# Side-chain changes in a nanobody directed at a DUF3768 protein

The target was a DUF3768 domain-containing protein from Alphaproteobacteria.

Target sequence: MSGRDENTRACNIQAENRAAQIAALNDAFRAGASSGTFAITQGVIALGRGAVVQIMERVQSFTAFYTDNDPYGERDFGAFEWLGQLIYWKIDYYDRQMWQGSPDPADPAVTTRVLTIMLASEY

Starting nanobody, numbered sequentially: QVQLVESGGGLVQAGGSLRLSCAASGFTSGRLIVHWYRQAPGKEREWVAAILTSVGLTHYADSVKGRFTISRDNAKNTVYLQMNSLKPEDTAVYYCNVRELGRGGESDDYWGQGTQVTVSS

Computed backbone of the complex, before any changes:
């Protein structure tokens, strides 16, 4: 076993640890425990006020993450069916001024999170 | 393949108006950060305005606030810069810069070729 194999293993562990940090921040934001902006597309709004409330509740309580749909472990995307409609949600990471993408999504001091709820056709 | 097409530049008298367009295609999502920059001959490139297309949030440089308006048409993947009350000092090549939000906050930059705006007195 070469030192190259140990360096590869160490890099994989660092990536998994960083993804877990990001995922925890994403979970807290989605559940309403931290600051950020929820955005809802026109297609979701058109389903009606009652639908929007139920869809937001499903997003806030979402836990259906698997390797197939969350391969990097950040828990930043999800999909569910609501009354025959396929709904997507996605968290995007911006810098604090919302000028560009965040320089470090694991650091809330430099990150603004925006969660967008949309129809699958709008993604 | 990513394509950016700027249009709408031209020659206009001071006090006039122009609308620039930045049509973006080939991106994997419609979640873009679009900036307009301008560069006059012999000067450094200057930031003008920005829009975050997914949420519609806009930003403006102080020199253009109240005169320029940035907007989007997400169905056409196009961003507009409406320039009103134009002044000779607005004369420049205007560039569209687009960043697609990437995993972990990283994104590649894409630049258009630029469109000339000339404001005569």
């Amino acid at each position: 076993m070469s030192g190259r194999d140990e360096n590869t293993r160490a890099c994989n562990i660092q990536a998994e640890n960083r993804a877990a940090q990001i995922a925890a921040l994403n979970d807290a934001f989605r559940a309403g425990a931290s600051s950020g902006t929820f955005a809802i597309t026109q297609g979701v709004i058109a389903l009606g006020r009652g639908a929007v409330v139920q869809i937001m509740e499903r997003v806030q309580s979402f836990t259906a993450f698997y390797t197939d749909n969350d391969p990097y472990g950040e828990r930043d995307f999800g999909a569910f069916e609501w009354l025959g409609q396929l709904i997507y949600w996605k968290i995007d990471y911006y810098d604090r001024q919302m000028w560009q993408g965040s320089p470090d999504p694991a650091d809330p001091a430099v990150t603004t999170r925006v969660l967008t709820i949309m129809l699958a056709s709008e993604y | 393949q990513v394509q950016l097409v700027e249009s709408g530049g031209g020659l206009v008298q001071a006090g006039g108006s122009l609308r620039l367009s930045c049509a973006a295609s080939g991106f994997t999502s419609g979640r873009l950060i679009v900036h307009w920059y301008r560069q006059a001959p012999g000067k450094e490139r200057e930031w003008v305005a920005a829009i975050l297309t997914s949420v519609g949030l806009t930003h403006y440089a102080d020199s253009v606030k109240g005169r320029f308006t940035i907007s989007r048409d997400n169905a056409k993947n196009t961003v507009y810069l409406q320039m009103n009350s134009l002044k000779p000092e607005d004369t420049a090549v205007y560039y569209c810069n687009v960043r697609e939000l990437g995993r972990g906050g990283e994104s590649d930059d894409y630049w258009g070729q630029g469109t000339q705006v000339t404001v005569s007195s």

All structures and binding effects described here were predicted by computation, and none was measured experimentally.

1. The first variant changed L to M at position 101 in CDR3, where the leucine rested against target D92 and Y94. Predicted affinity was essentially unchanged, and the starting design remained the current lead. Methionine kept Y94 and exchanged D92 for target G101, apparently an even trade.

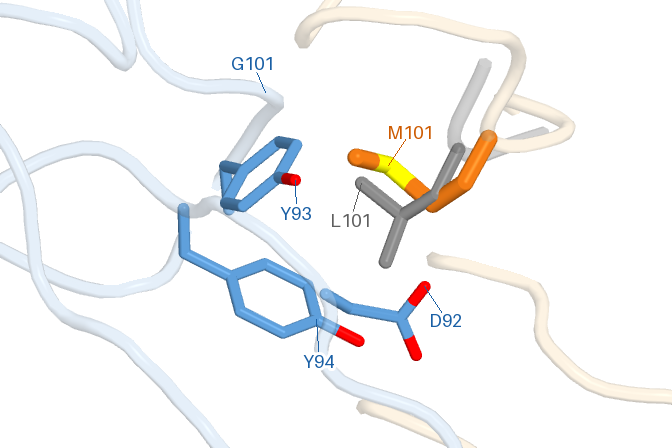
L to M at position 101, with the old side chain gray, the new one orange, and target D92, Y93, Y94 and G101 blue. Only one of the repeated predictions is pictured each time, with dashes for its possible hydrogen bonds; the description keeps to bonds found in a majority of the models.

2. In CDR2, S to V at position 54 replaced a serine that only grazed target Y94. The modelled interface improved, and this variant became the current lead. Valine lay against target T116, suggesting that a branched nonpolar group covered this strand better than a small hydroxyl.

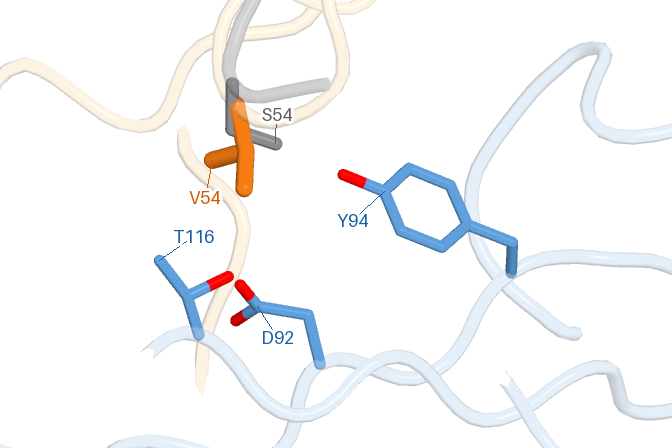
S to V at position 54, with target D92, Y94 and T116.

3. L to A at position 52 in CDR2 was combined with L to M at position 101. The former leucine had touched target Y94 and M98, the latter D92 and Y94. Predicted affinity rose, and both changes were carried forward. Alanine retained only M98 and methionine kept both partners, while binder I33 gained target W99 and binder V54 gained target V114. Since the methionine had earlier been neutral alone, the smaller residue at 52 may have let its neighbours settle closer, although it was not tested separately.

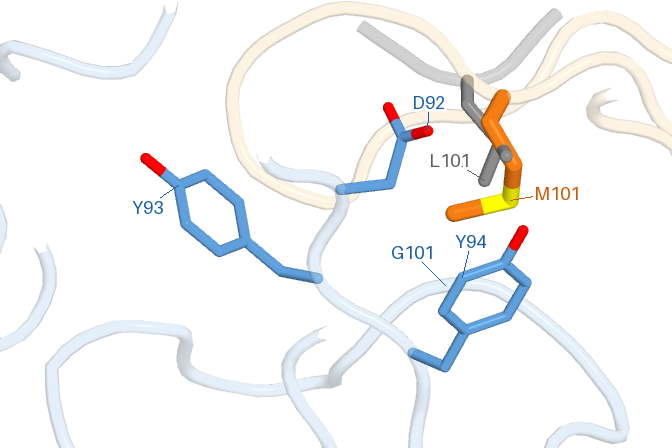
L to M at position 101, with target D92, Y93, Y94 and G101.

4. Within CDR3, R to L at position 103 accompanied G to S at position 105. The arginine had contacted target Y72 and formed a salt bridge with E74, while the glycine skimmed target Y93, G101, S102 and P105. Predicted affinity stayed about level, so neither change was adopted. Leucine met target P71, Y72 and F77, and serine hydrogen-bonded to E74, plausibly offsetting the lost salt bridge.

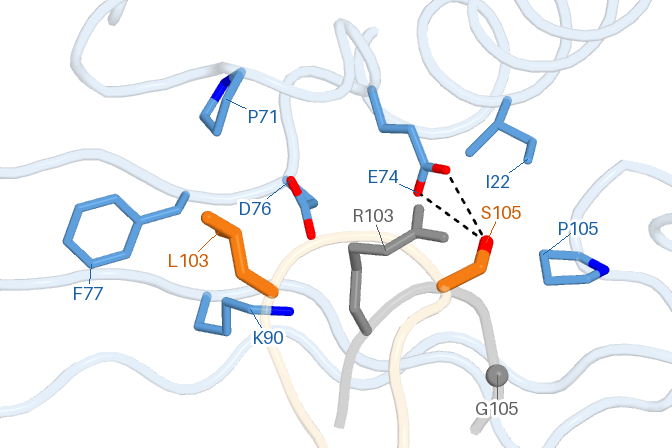
R to L at position 103 and G to S at position 105, with target residues including P71, E74 and F77.

5. CDR1 received S to H at position 29 and H to R at position 35. The serine had brushed target E122, whereas H35 lay against target W99 and hydrogen-bonded to its backbone. The modelled interface deteriorated sharply. The new H29 reached target Y123, but R35 scarcely engaged W99 or Q100. Losing the hold on W99 was the likelier cause, though neither change was isolated.

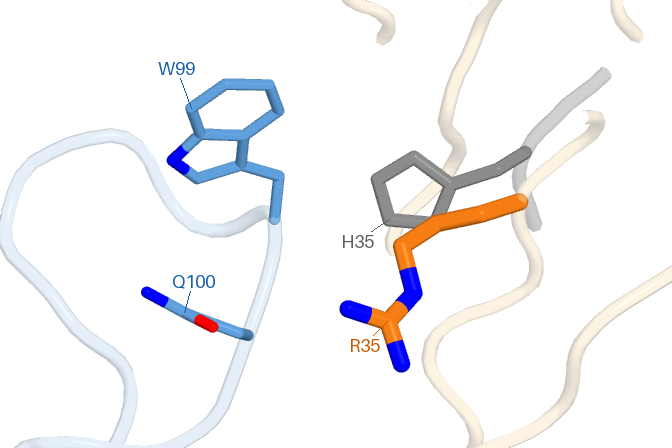
H to R at position 35, with target W99 and Q100.

6. G to S at position 105 was next made alone, at the glycine lying lightly against target Y93, G101, S102 and P105. Predicted affinity fell steeply, and no reliable binding arrangement emerged. The loop may have needed glycine's small size or flexibility while R103 was present, since the same serine had been tolerated alongside L103.

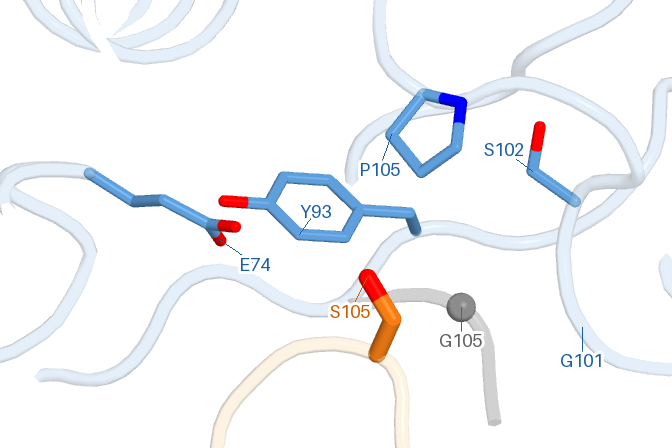
G to S at position 105, overlaid on the current lead's pose, with target E74, Y93, G101, S102 and P105.

7. R to Y at position 31 was paired with I to H at position 33, both in CDR1. The arginine had formed a salt bridge with target D92 and touched T116, near the like-charged K90; the isoleucine had contacted target Y94, W99 and Q100. By the model, this variant was much less likely to bind. It docked differently, with Y31 hydrogen-bonded to target D92 and H33 to target Y94. These bonds apparently could not replace the salt bridge and the nonpolar contact with W99.

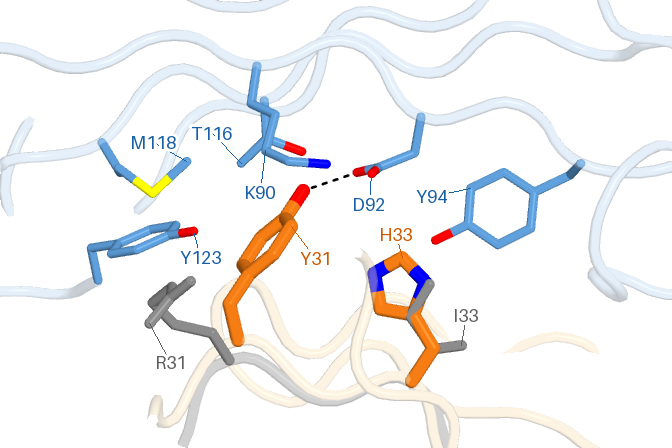
R to Y at position 31 and I to H at position 33, with the old binder overlaid on the new pose, near target K90, D92, Y94, M118 and Y123.

8. M to S at position 101 shortened the CDR3 side chain lying against target D92 and Y94. The change was predicted to impair binding severely, and the nanobody could not be placed with confidence. As leucine and methionine had both served here, the site probably required nonpolar bulk.

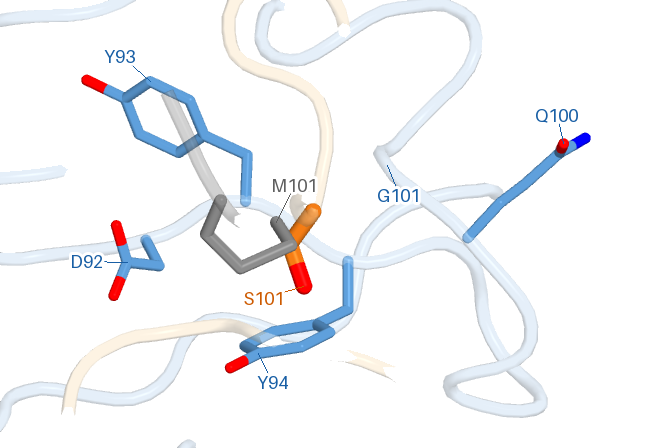
M to S at position 101, overlaid on the current lead's pose, with target D92, Y93, Y94, Q100 and G101.

9. This variant carried R to S at position 31, the salt-bridge partner of target D92, and L to G at position 57, a CDR2 contact of target M98. Predicted affinity was far lower. Serine hydrogen-bonded to D92, while glycine made no lasting contact. Loss of the charge and loss of the cover over M98 could both have contributed.

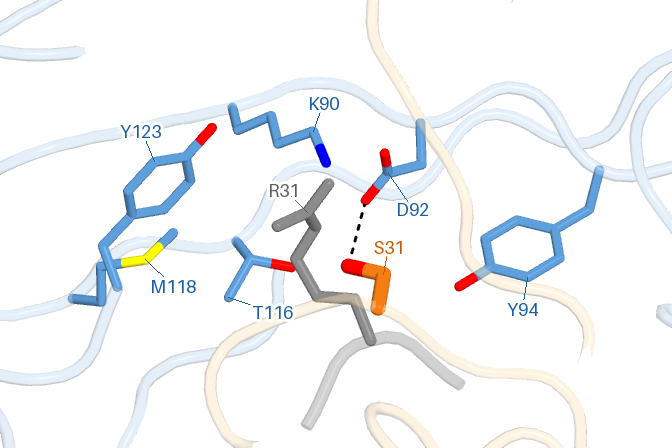
R to S at position 31, with target residues including K90, D92 and T116.

10. G to F at position 104 and G to S at position 105 replaced adjacent CDR3 glycines. Both had lightly touched target Y93 and P105, with G104 also near target E74. Predicted affinity dropped markedly. No dependable complex remained to explain why, although side chains here may have crowded or stiffened the loop.

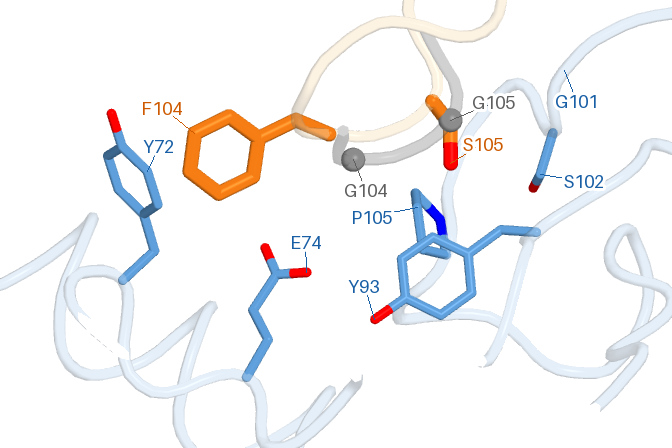
G to F at position 104 and G to S at position 105, with target residues including Y72, E74, Y93 and P105.

11. R to N at position 31 altered only the arginine that engaged target D92 and T116. The modelled interface deteriorated greatly. Asparagine still touched and hydrogen-bonded to D92, but the salt bridge and T116 contact were gone, and binder M101 lost D92. This single change suggested that arginine's charge and reach outweighed any repulsion from target K90.

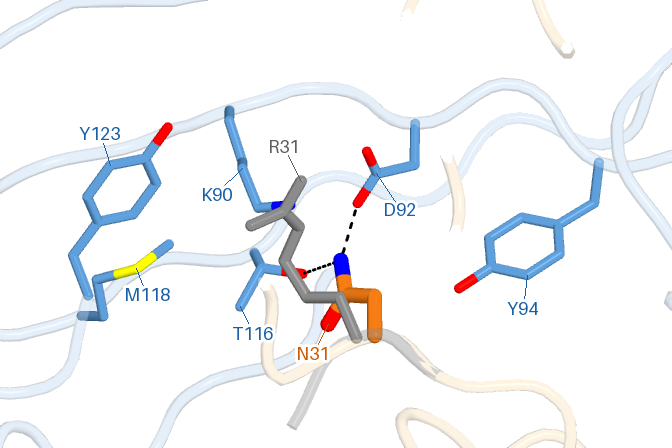
R to N at position 31, with target residues including K90, D92 and T116.

12. R to N at position 31 was then joined by G to L at position 105, altering the partner of target D92 and the glycine beside target Y93. The pair was predicted to impair binding heavily, and its placement was uncertain. The asparagine alone had been costly, so the leucine's share could not be judged.

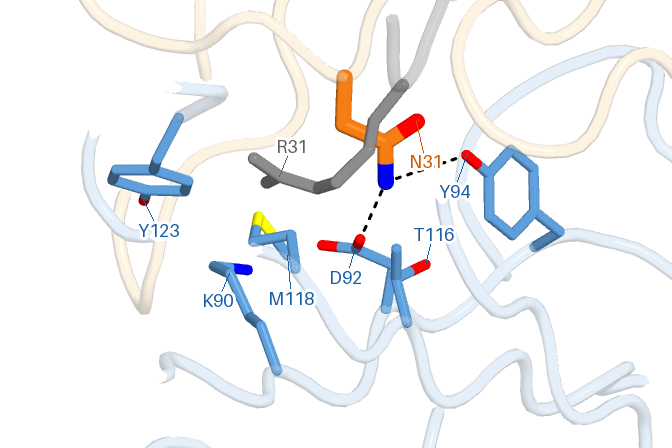
R to N at position 31, with target K90, D92, Y94, T116, M118 and Y123.

13. H to P at position 59 in CDR2 came with S to G at position 107 in CDR3. The histidine had touched target Q97 and hydrogen-bonded to its backbone; the serine had just reached target G101. The model rated this variant far less likely to bind and gave no trustworthy arrangement. Proline cannot donate that hydrogen bond and may have distorted the backbone, while glycine may have loosened CDR3.

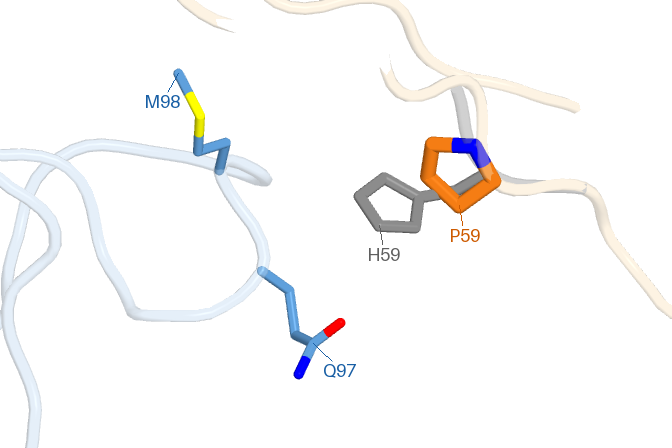
H to P at position 59, overlaid on the current lead's pose, with target Q97 and M98.

14. CDR3 received R to G at position 103, which had engaged target Y72 and E74, and G to H at position 105, which had skirted target Y93 and the loop around S102. Predicted affinity was much lower, with no well-defined complex. Glycine offered nothing in place of arginine's contacts, and histidine may have been too bulky, but these effects could not be separated.

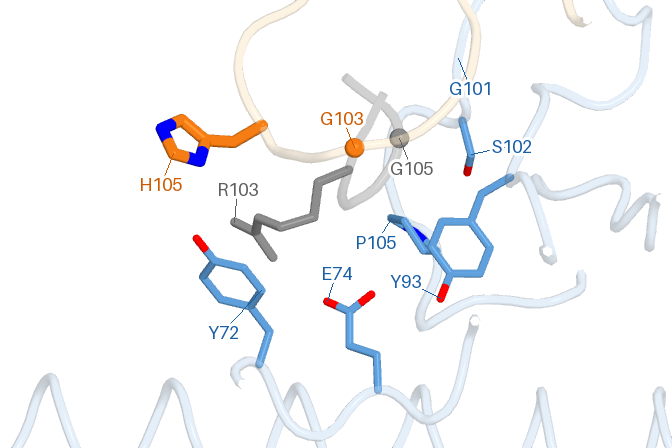
R to G at position 103 and G to H at position 105, overlaid on the current lead's pose, near target Y72, E74, Y93 and S102.

15. In CDR2, T to V at position 53 was combined with V to I at position 55. The threonine had no stable target contact, and V55 touched target M98. Predicted affinity was higher, and the variant became the current lead. The contacts did not explain the gain, since V53 still lacked a steady partner and I55 still met M98.

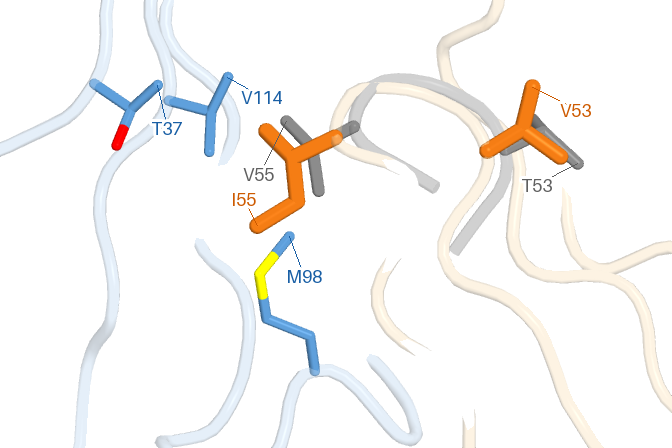
T to V at position 53 and V to I at position 55, with target T37, M98 and V114.

The best design overall carried A52, V53, V54, I55 and M101. Its interface was confidently modelled, and its predicted affinity was far higher than that of the starting nanobody.

Final sequence: QVQLVESGGGLVQAGGSLRLSCAASGFTSGRLIVHWYRQAPGKEREWVAAIAVVIGLTHYADSVKGRFTISRDNAKNTVYLQMNSLKPEDTAVYYCNVREMGRGGESDDYWGQGTQVTVSS

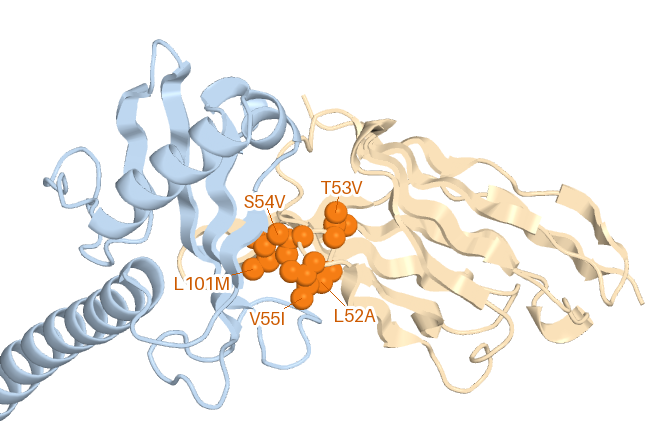
The final complex, with the target pale blue, the binder pale orange and the side chains that differ from the start as orange spheres.

The predictions favored a binder that covered target Y94, M98 and W99 with largely nonpolar side chains. Binder I33, V54 and M101 met Y94; A52, I55 and L57 met M98; and I33 and framework W47 met W99. Position 101 appeared to need bulk, whereas a small residue sufficed at 52. The favored polar contacts were a salt bridge from binder R31 to target D92, and hydrogen bonds from binder H35 and H59 to the target backbone at W99 and Q97. Binder R103 lay against target Y72, although its salt bridge was absent from the final model.

The clearest changes to avoid, by the model, were a shorter neutral residue at binder position 31 and a small polar one at 101. Paired changes also cautioned, less directly, against replacing I33, H35, L57 or H59. Glycine remained the safest choice at 104 and 105, with serine at 105 tolerated only alongside leucine at 103.